Engineer: The target is a CheY-like receiver domain from Aquimarina, possibly one part of a larger protein.

Target sequence: MFKSVLLIDDNRCDNFVHRKIIERFQFAKYVYDCRDGQEALDFLNQYKNPDSTVVNPEIIFLDINMPVMNGWEFLEEYNQLKPDLQQQHIIVMLSTSANPTDKFKAKNHPFVLDFMSKPLSKEKLEKIKTVLEYEK

Starting nanobody: QVQLQESGGGLVQPGGSLRLSCAASGSRFLIIRMGWYRQPPGKQREWVATINFKGGTLYADSVKGRFAISRDNAKNTVYLQMNDLKPEDTAVYYCNAHTYKGESWGQGTQVTVSS

Here is the predicted structure of the unmutated complex.
């Protein structure tokens, strides 16, 4: 079980559903959510405060299609953050569509683990776990 | 418990080059990123460069264009090619590796740039 995950999605229903899926399968102890890219950047800067009770997210589930700051624009801002001010997170991009351009971009992005369609499922969560937790 | 072994430090003249290596062993988890930090004399440790398991790289502004980080996944080894070295690059260089369980640090290797 991961310690914490962050959901970044402007759709409250998707955030709620994904929180429930993550909790049902005991994928993470803490589940945080943000409704836009700026809220997420502010959140990520907060966990570095020694007085903060926020557990640094190990995995970020990032929706691609968001208003104001889409998932790709969020990644541009995220990649400019200094690593000593944050731990680099495992990023999984989420989309409602199998857009081949987005899938190709995610596959070739240096800081993206994977691209997955919404909704998350047991199988998708197990795939992430298998990639990160391999035995010799 | 990731074990990290740095090598390749030394004394070099300004404008010269060095290549640092850091070999990782003992991890049963994916090493999601490896990187280099440095501690100049009398100063705090500062970040230099990072590479993730897919080859993505980030650099501190002070070294961008002069340093190149790379990774050999088969050997679980990261390299820092340091070119056009300047006296301000003098520091102990530390390797760092991160899994989703936490991070590990090497013991450091001294780089001295002096005429």

Where is the site?

Analyst: The nanobody is modelled against the target's C-terminal end and the surface around target Ile90 and Pro110. Numbering is sequential along each chain, not an antibody scheme. All structures, and all verdicts on whether binding rises, falls or holds, are computed rather than measured.

Engineer: Each trial starts from the parent, the best design so far. First is Phe29→Tyr in CDR1, where the phenylalanine rests against target Glu133. What happens?

Analyst: Predicted binding is much stronger, and this becomes the parent. Tyr29 also reaches target Glu135, while binder Arg33 and Thr50 gain hydrogen bonds. A hydroxyl-bearing ring may suit this acidic stretch.

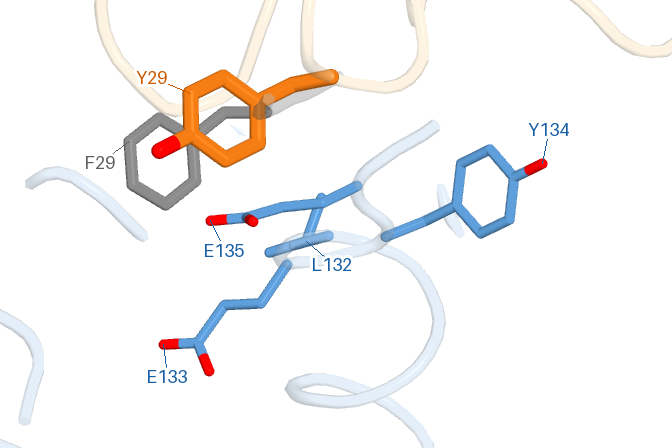
Phe29→Tyr near target Glu133 and Glu135, with the old side chain gray, the new one orange and target residues blue. In every panel, a dashed line is a polar contact in that particular model; a bond that most other predictions lack is treated as absent in the text.

Engineer: And Arg28→Thr? This CDR1 arginine has a salt bridge to target Glu135 and a backbone hydrogen bond with Lys136.

Analyst: It is expected to hurt badly. Thr28 only grazes the target's tail, and losing both links probably explains the cost in this parent.

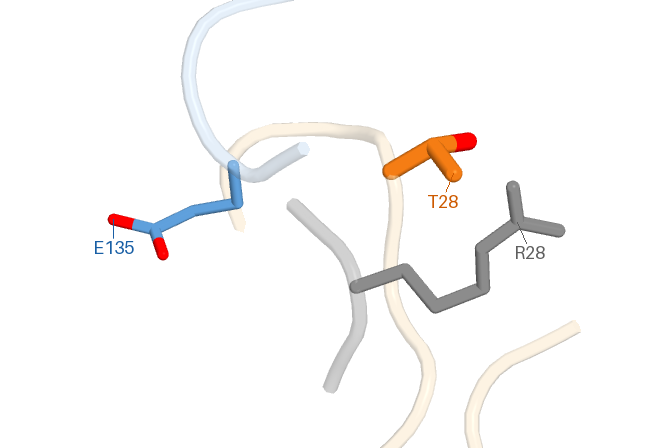
Arg28→Thr beside target Glu135.

Engineer: What about Arg28→Asn/Leu30→Lys/Gly56→Arg? Arg28 holds those same links, Leu30 brushes target Val131 and Tyr134, and CDR2's Gly56 skims target Asn108 and Pro110.

Analyst: Predicted binding is far weaker. Lys30 gains a backbone hydrogen bond with target Leu132, and Arg56 meets target Pro110 and Phe111, but the salt bridge disappears. That loss may contribute, though no replacement is isolated.

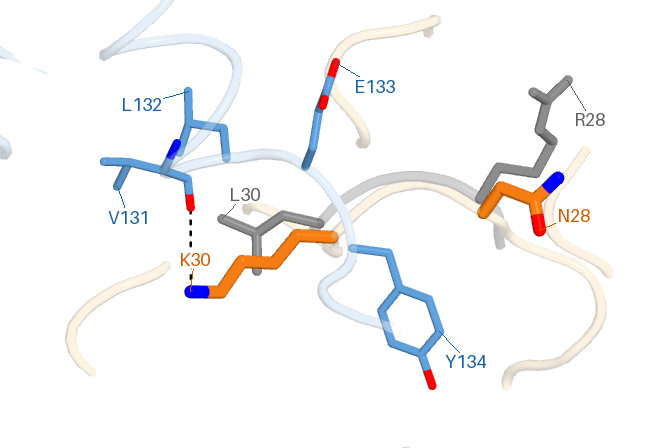
Leu30→Lys and Arg28→Asn near target Leu132 and Tyr134, with the old binder laid onto the new pose.

Engineer: CDR2's Leu58 lies against target Pro110 and Phe111. How does Leu58→Met fare?

Analyst: It is expected to reduce affinity. Methionine adds target His109, but binder Thr50 loses its hydrogen bond to target Gln87, and binder Trp47 leaves target Gln86. The longer, flexible chain may unsettle its neighbors.

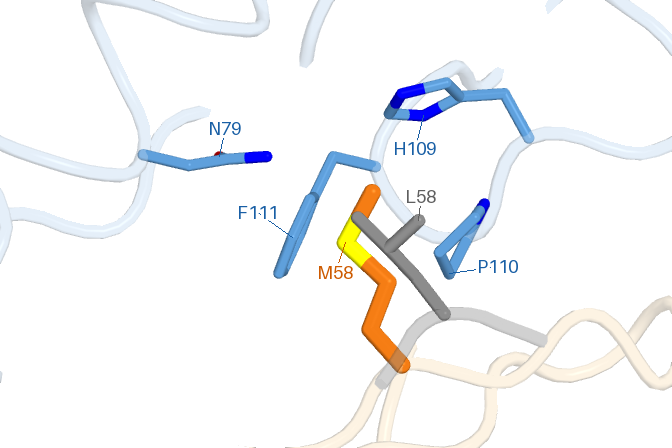
Leu58→Met beside target His109, Pro110 and Phe111.

Engineer: Next is Lys54→Arg/His98→Leu/Tyr100→Ala. CDR2's Lys54 hydrogen-bonds to the target backbone at Val112 and Leu113. In CDR3, His98 bonds to target Gln87's backbone, and Tyr100 touches target Phe2, Leu132 and Glu133.

Analyst: The combination is expected to help and becomes the parent. Arg54 keeps the Leu113 bond despite the nearby positive charge of target Lys107. Leu98 meets target Gln88, and Ala100 meets target Leu132 and Tyr134. Binder Leu30 settles against target Val131 and Leu132, perhaps given room by the lost ring, but credit belongs to the set.

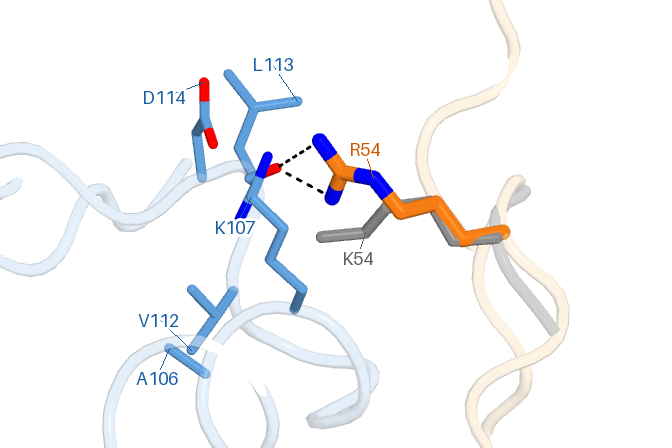
Lys54→Arg near target Lys107, Val112 and Leu113.

Engineer: What of Arg33→Met in CDR1? The arginine hydrogen-bonds to the target backbone at His89 and Phe111, and leans on Phe111.

Analyst: Predicted binding is weaker. Met33 keeps the Phe111 contact but neither bond. A nonpolar side chain may be a poor neighbor for those polar backbone groups.

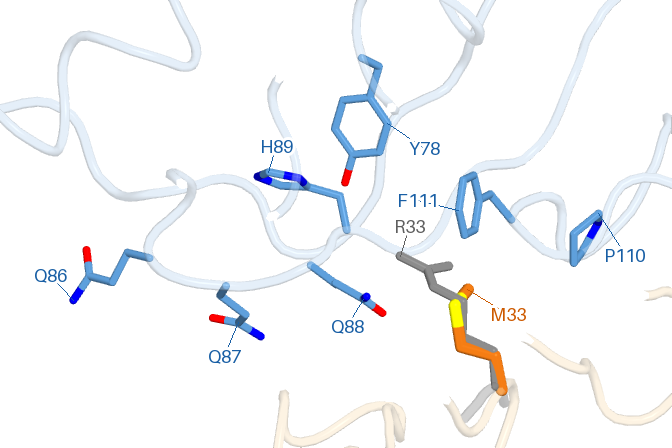
Arg33→Met near target Gln87, His89 and Phe111.

Engineer: Consider Leu30→Arg/Asn52→Leu/Leu58→Val. Leu30 lies along target Val131 to Glu133, its backbone bonding to Glu133. CDR2's Asn52 bonds to target His109's backbone and, like Leu58, touches target Pro110.

Analyst: This is expected to reduce affinity sharply. No reliable bound arrangement emerges, so contacts cannot tell us which replacement is responsible.

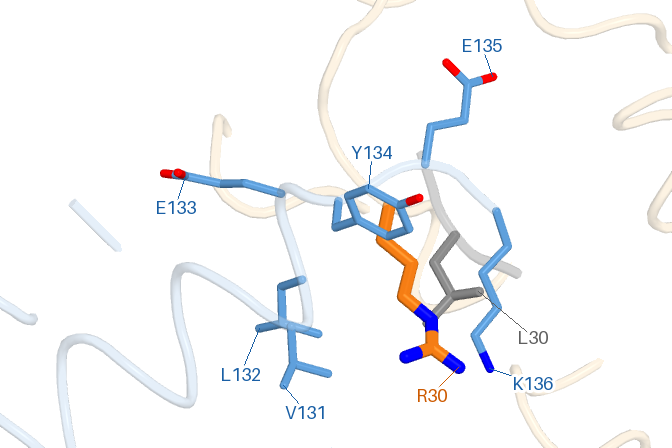
Leu30→Arg with target Val131 through Lys136.

Engineer: And Thr50→Asp, where the CDR2 threonine sits against target Phe111?

Analyst: It is expected to hurt. Asp50 forms a salt bridge with target Lys82 and touches Pro110 and Phe111, so the contacts alone don't explain it. Stripping water from a carboxylate beside nonpolar rings may cost more than the bridge returns.

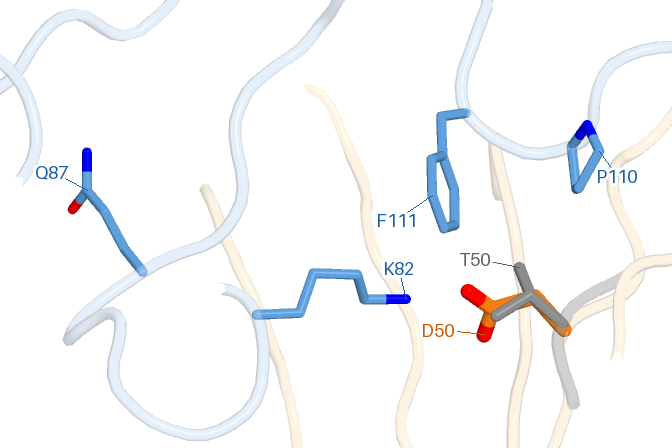
Thr50→Asp near target Lys82, Pro110 and Phe111.

Engineer: How about Tyr29→Asp/Leu30→Lys/Gly56→Asp? Tyr29 now only skims target Leu132 to Tyr134, Leu30 covers target Val131 to Glu133, and Gly56 brushes target Asn108 and Pro110.

Analyst: Predicted binding is about the same, so the parent stays. Asp29 has no lasting contact, Lys30 bonds to target Val131's backbone while touching Leu132 and Glu133, and Asp56 sits more firmly on target Asn108 and Pro110. Gains and losses may cancel.

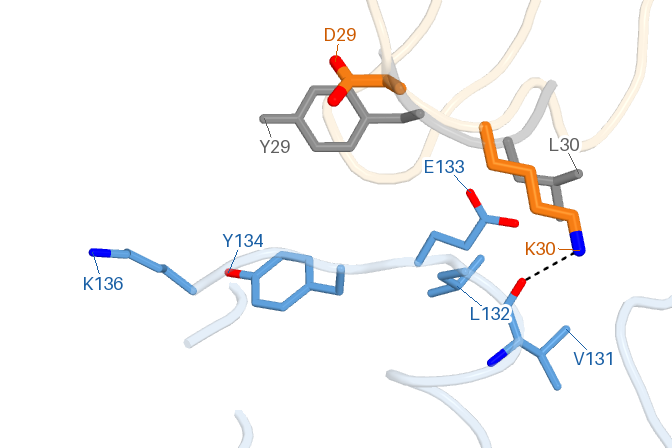
Leu30→Lys and Tyr29→Asp near target Val131, Leu132 and Glu133.

Engineer: Then Tyr29→Arg/Ile32→Val/Ala100→Gly? Tyr29 grazes the target's tail, CDR1's Ile32 contacts target Ile90 and Leu132, and Ala100 contacts target Leu132 and Tyr134.

Analyst: Little change in affinity is expected, and the parent is kept. Arg29 reaches target Glu135 and Val32 meets target Ile90 and Leu113, but Gly100 makes only glancing contacts and binder Leu30 loses target Leu132. Packing seems to be traded between spots.

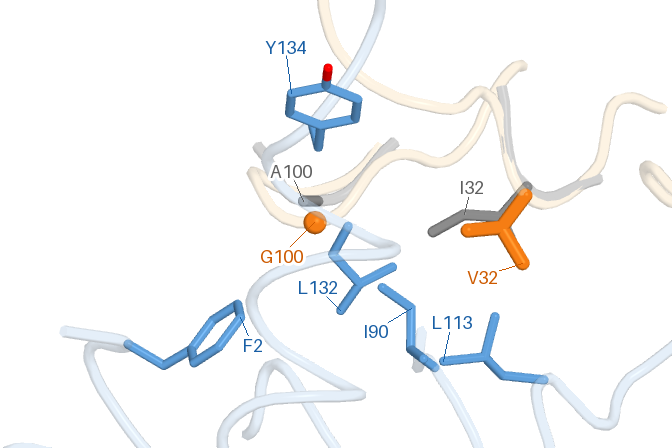
Ala100→Gly and Ile32→Val near target Ile90, Leu113 and Leu132.

Engineer: In this parent, Arg28 hydrogen-bonds to target Lys136's backbone. What does Arg28→Lys do?

Analyst: It leaves predicted binding roughly level and is not adopted. Lys28 just brushes target Glu133 and Lys136. With the salt bridge already absent, the remaining bond appears to matter little.

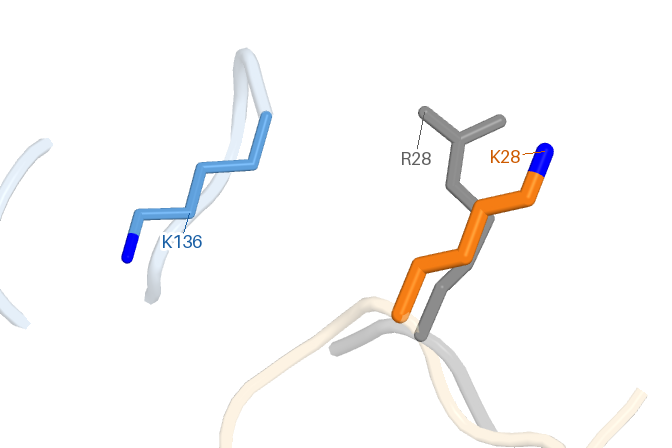
Arg28→Lys beside target Lys136.

Engineer: What about Ile32→Val alone, starting from those contacts with target Ile90 and Leu132?

Analyst: It is expected to enhance affinity and is carried forward. Val32 keeps target Ile90 and exchanges Leu132 for Leu113, while binder Leu98 also reaches Ile90. The smaller branched side chain probably lets this hydrophobic cluster fit more closely.

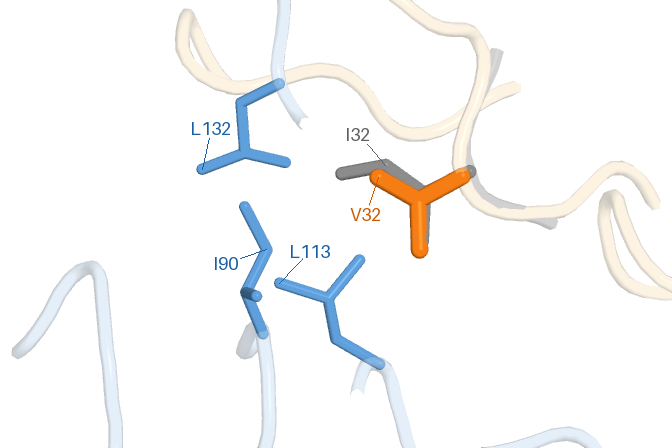
Ile32→Val among target Ile90, Leu113 and Leu132.

Engineer: Next comes Arg28→Thr/Arg33→Gln/Gly56→Ala. Arg28 now only grazes target Glu133 and Glu135, Arg33 bonds to the target backbone at Gln87, His89 and Phe111, and Gly56 skims target Asn108 and Pro110.

Analyst: Predicted binding holds about steady, so the parent remains. Thr28 stays peripheral, Gln33 hydrogen-bonds to target Gln88, and Ala56 rests on target Asn108 to Pro110. These contacts may offset the lost backbone bonds.

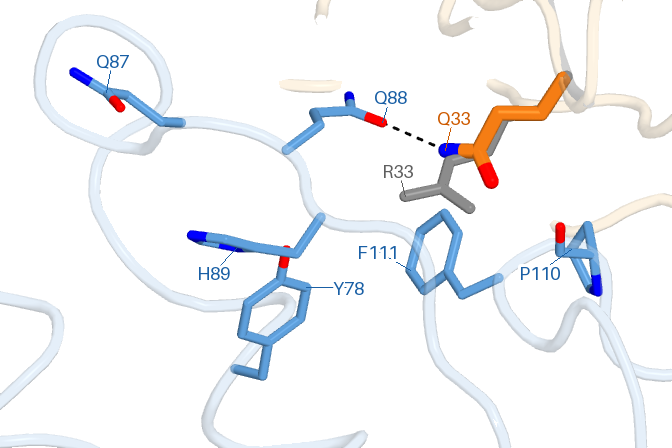
Arg33→Gln near target Gln87, Gln88, His89 and Phe111.

Engineer: And Arg33→Gln/Gly56→Ala/Glu103→Ala? Arg33 and Gly56 start as before, and CDR3's Glu103 lies against target Gln88.

Analyst: Predicted binding is stronger, making this the parent. Gln33 touches the target only lightly, Ala56 rests on target Asn108 and Pro110, and Ala103 keeps target Gln88. Compared with the previous trial, the advantage may come from removing Glu103's charge, retaining Arg28, or both. The contacts don't settle it.

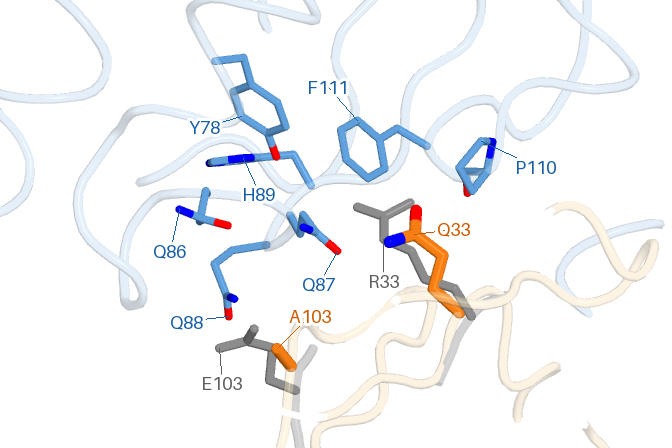
Arg33→Gln and Glu103→Ala near target Gln87, Gln88 and Phe111.

Engineer: What about Gln33→Asp/Asn52→Arg/Thr99→Ala? Gln33 brushes target Gln87, Pro110 and Phe111, Asn52 bonds to the target backbone at His109 and Pro110, and CDR3's Thr99 grazes target Ile90.

Analyst: The set is expected to hurt greatly, and no dependable pose is found. Both trials replacing Asn52 end this way, suggesting its bonds matter, although neither isolates it.

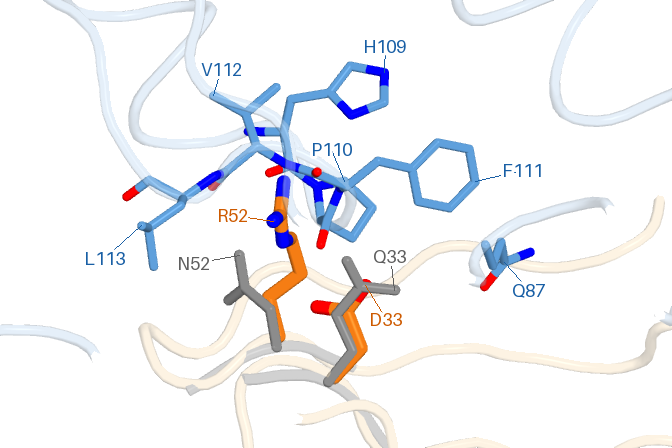
Asn52→Arg and Gln33→Asp near target His109, Pro110 and Phe111, with the variant laid onto the earlier design's pose.

Engineer: Which design is best overall?

Analyst: The one carrying Phe29→Tyr/Ile32→Val/Arg33→Gln/Lys54→Arg/Gly56→Ala/His98→Leu/Tyr100→Ala/Glu103→Ala. Its predicted binding is much stronger than the starting nanobody's, and its interface is modelled with confidence.

Final sequence: QVQLQESGGGLVQPGGSLRLSCAASGSRYLIVQMGWYRQPPGKQREWVATINFRGATLYADSVKGRFAISRDNAKNTVYLQMNDLKPEDTAVYYCNALTAKGASWGQGTQVTVSS

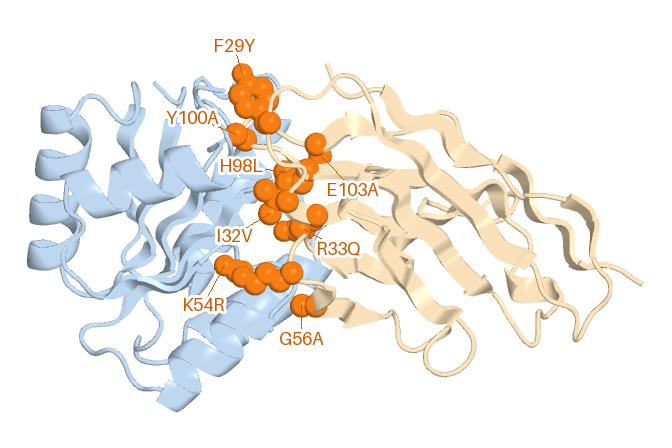
The final complex, with the target pale blue, the binder pale orange and side chains that differ from the start as orange spheres.

Engineer: So what does this target want from a binder?

Analyst: The predictions favor aliphatic side chains at binder Leu30, Val32, Leu98 and Ala100, plus aromatic Phe53, covering target Ile90, Leu113 and Leu132. Tyrosine is preferred to phenylalanine at binder position 29, beside the acidic tail. Only Tyr29 and Val32 show their benefit in isolation.

Around target Pro110, they favor packing by binder Ala56 and Leu58, with binder Asn52 and Arg54 hydrogen-bonding to the target backbone. Binder position 50 suits neutral threonine, and position 33 a polar arginine or glutamine.

They argue against methionine at binder position 33 or 58, aspartate at 50, removing Arg28 while it holds a salt bridge and, less certainly, replacing Asn52.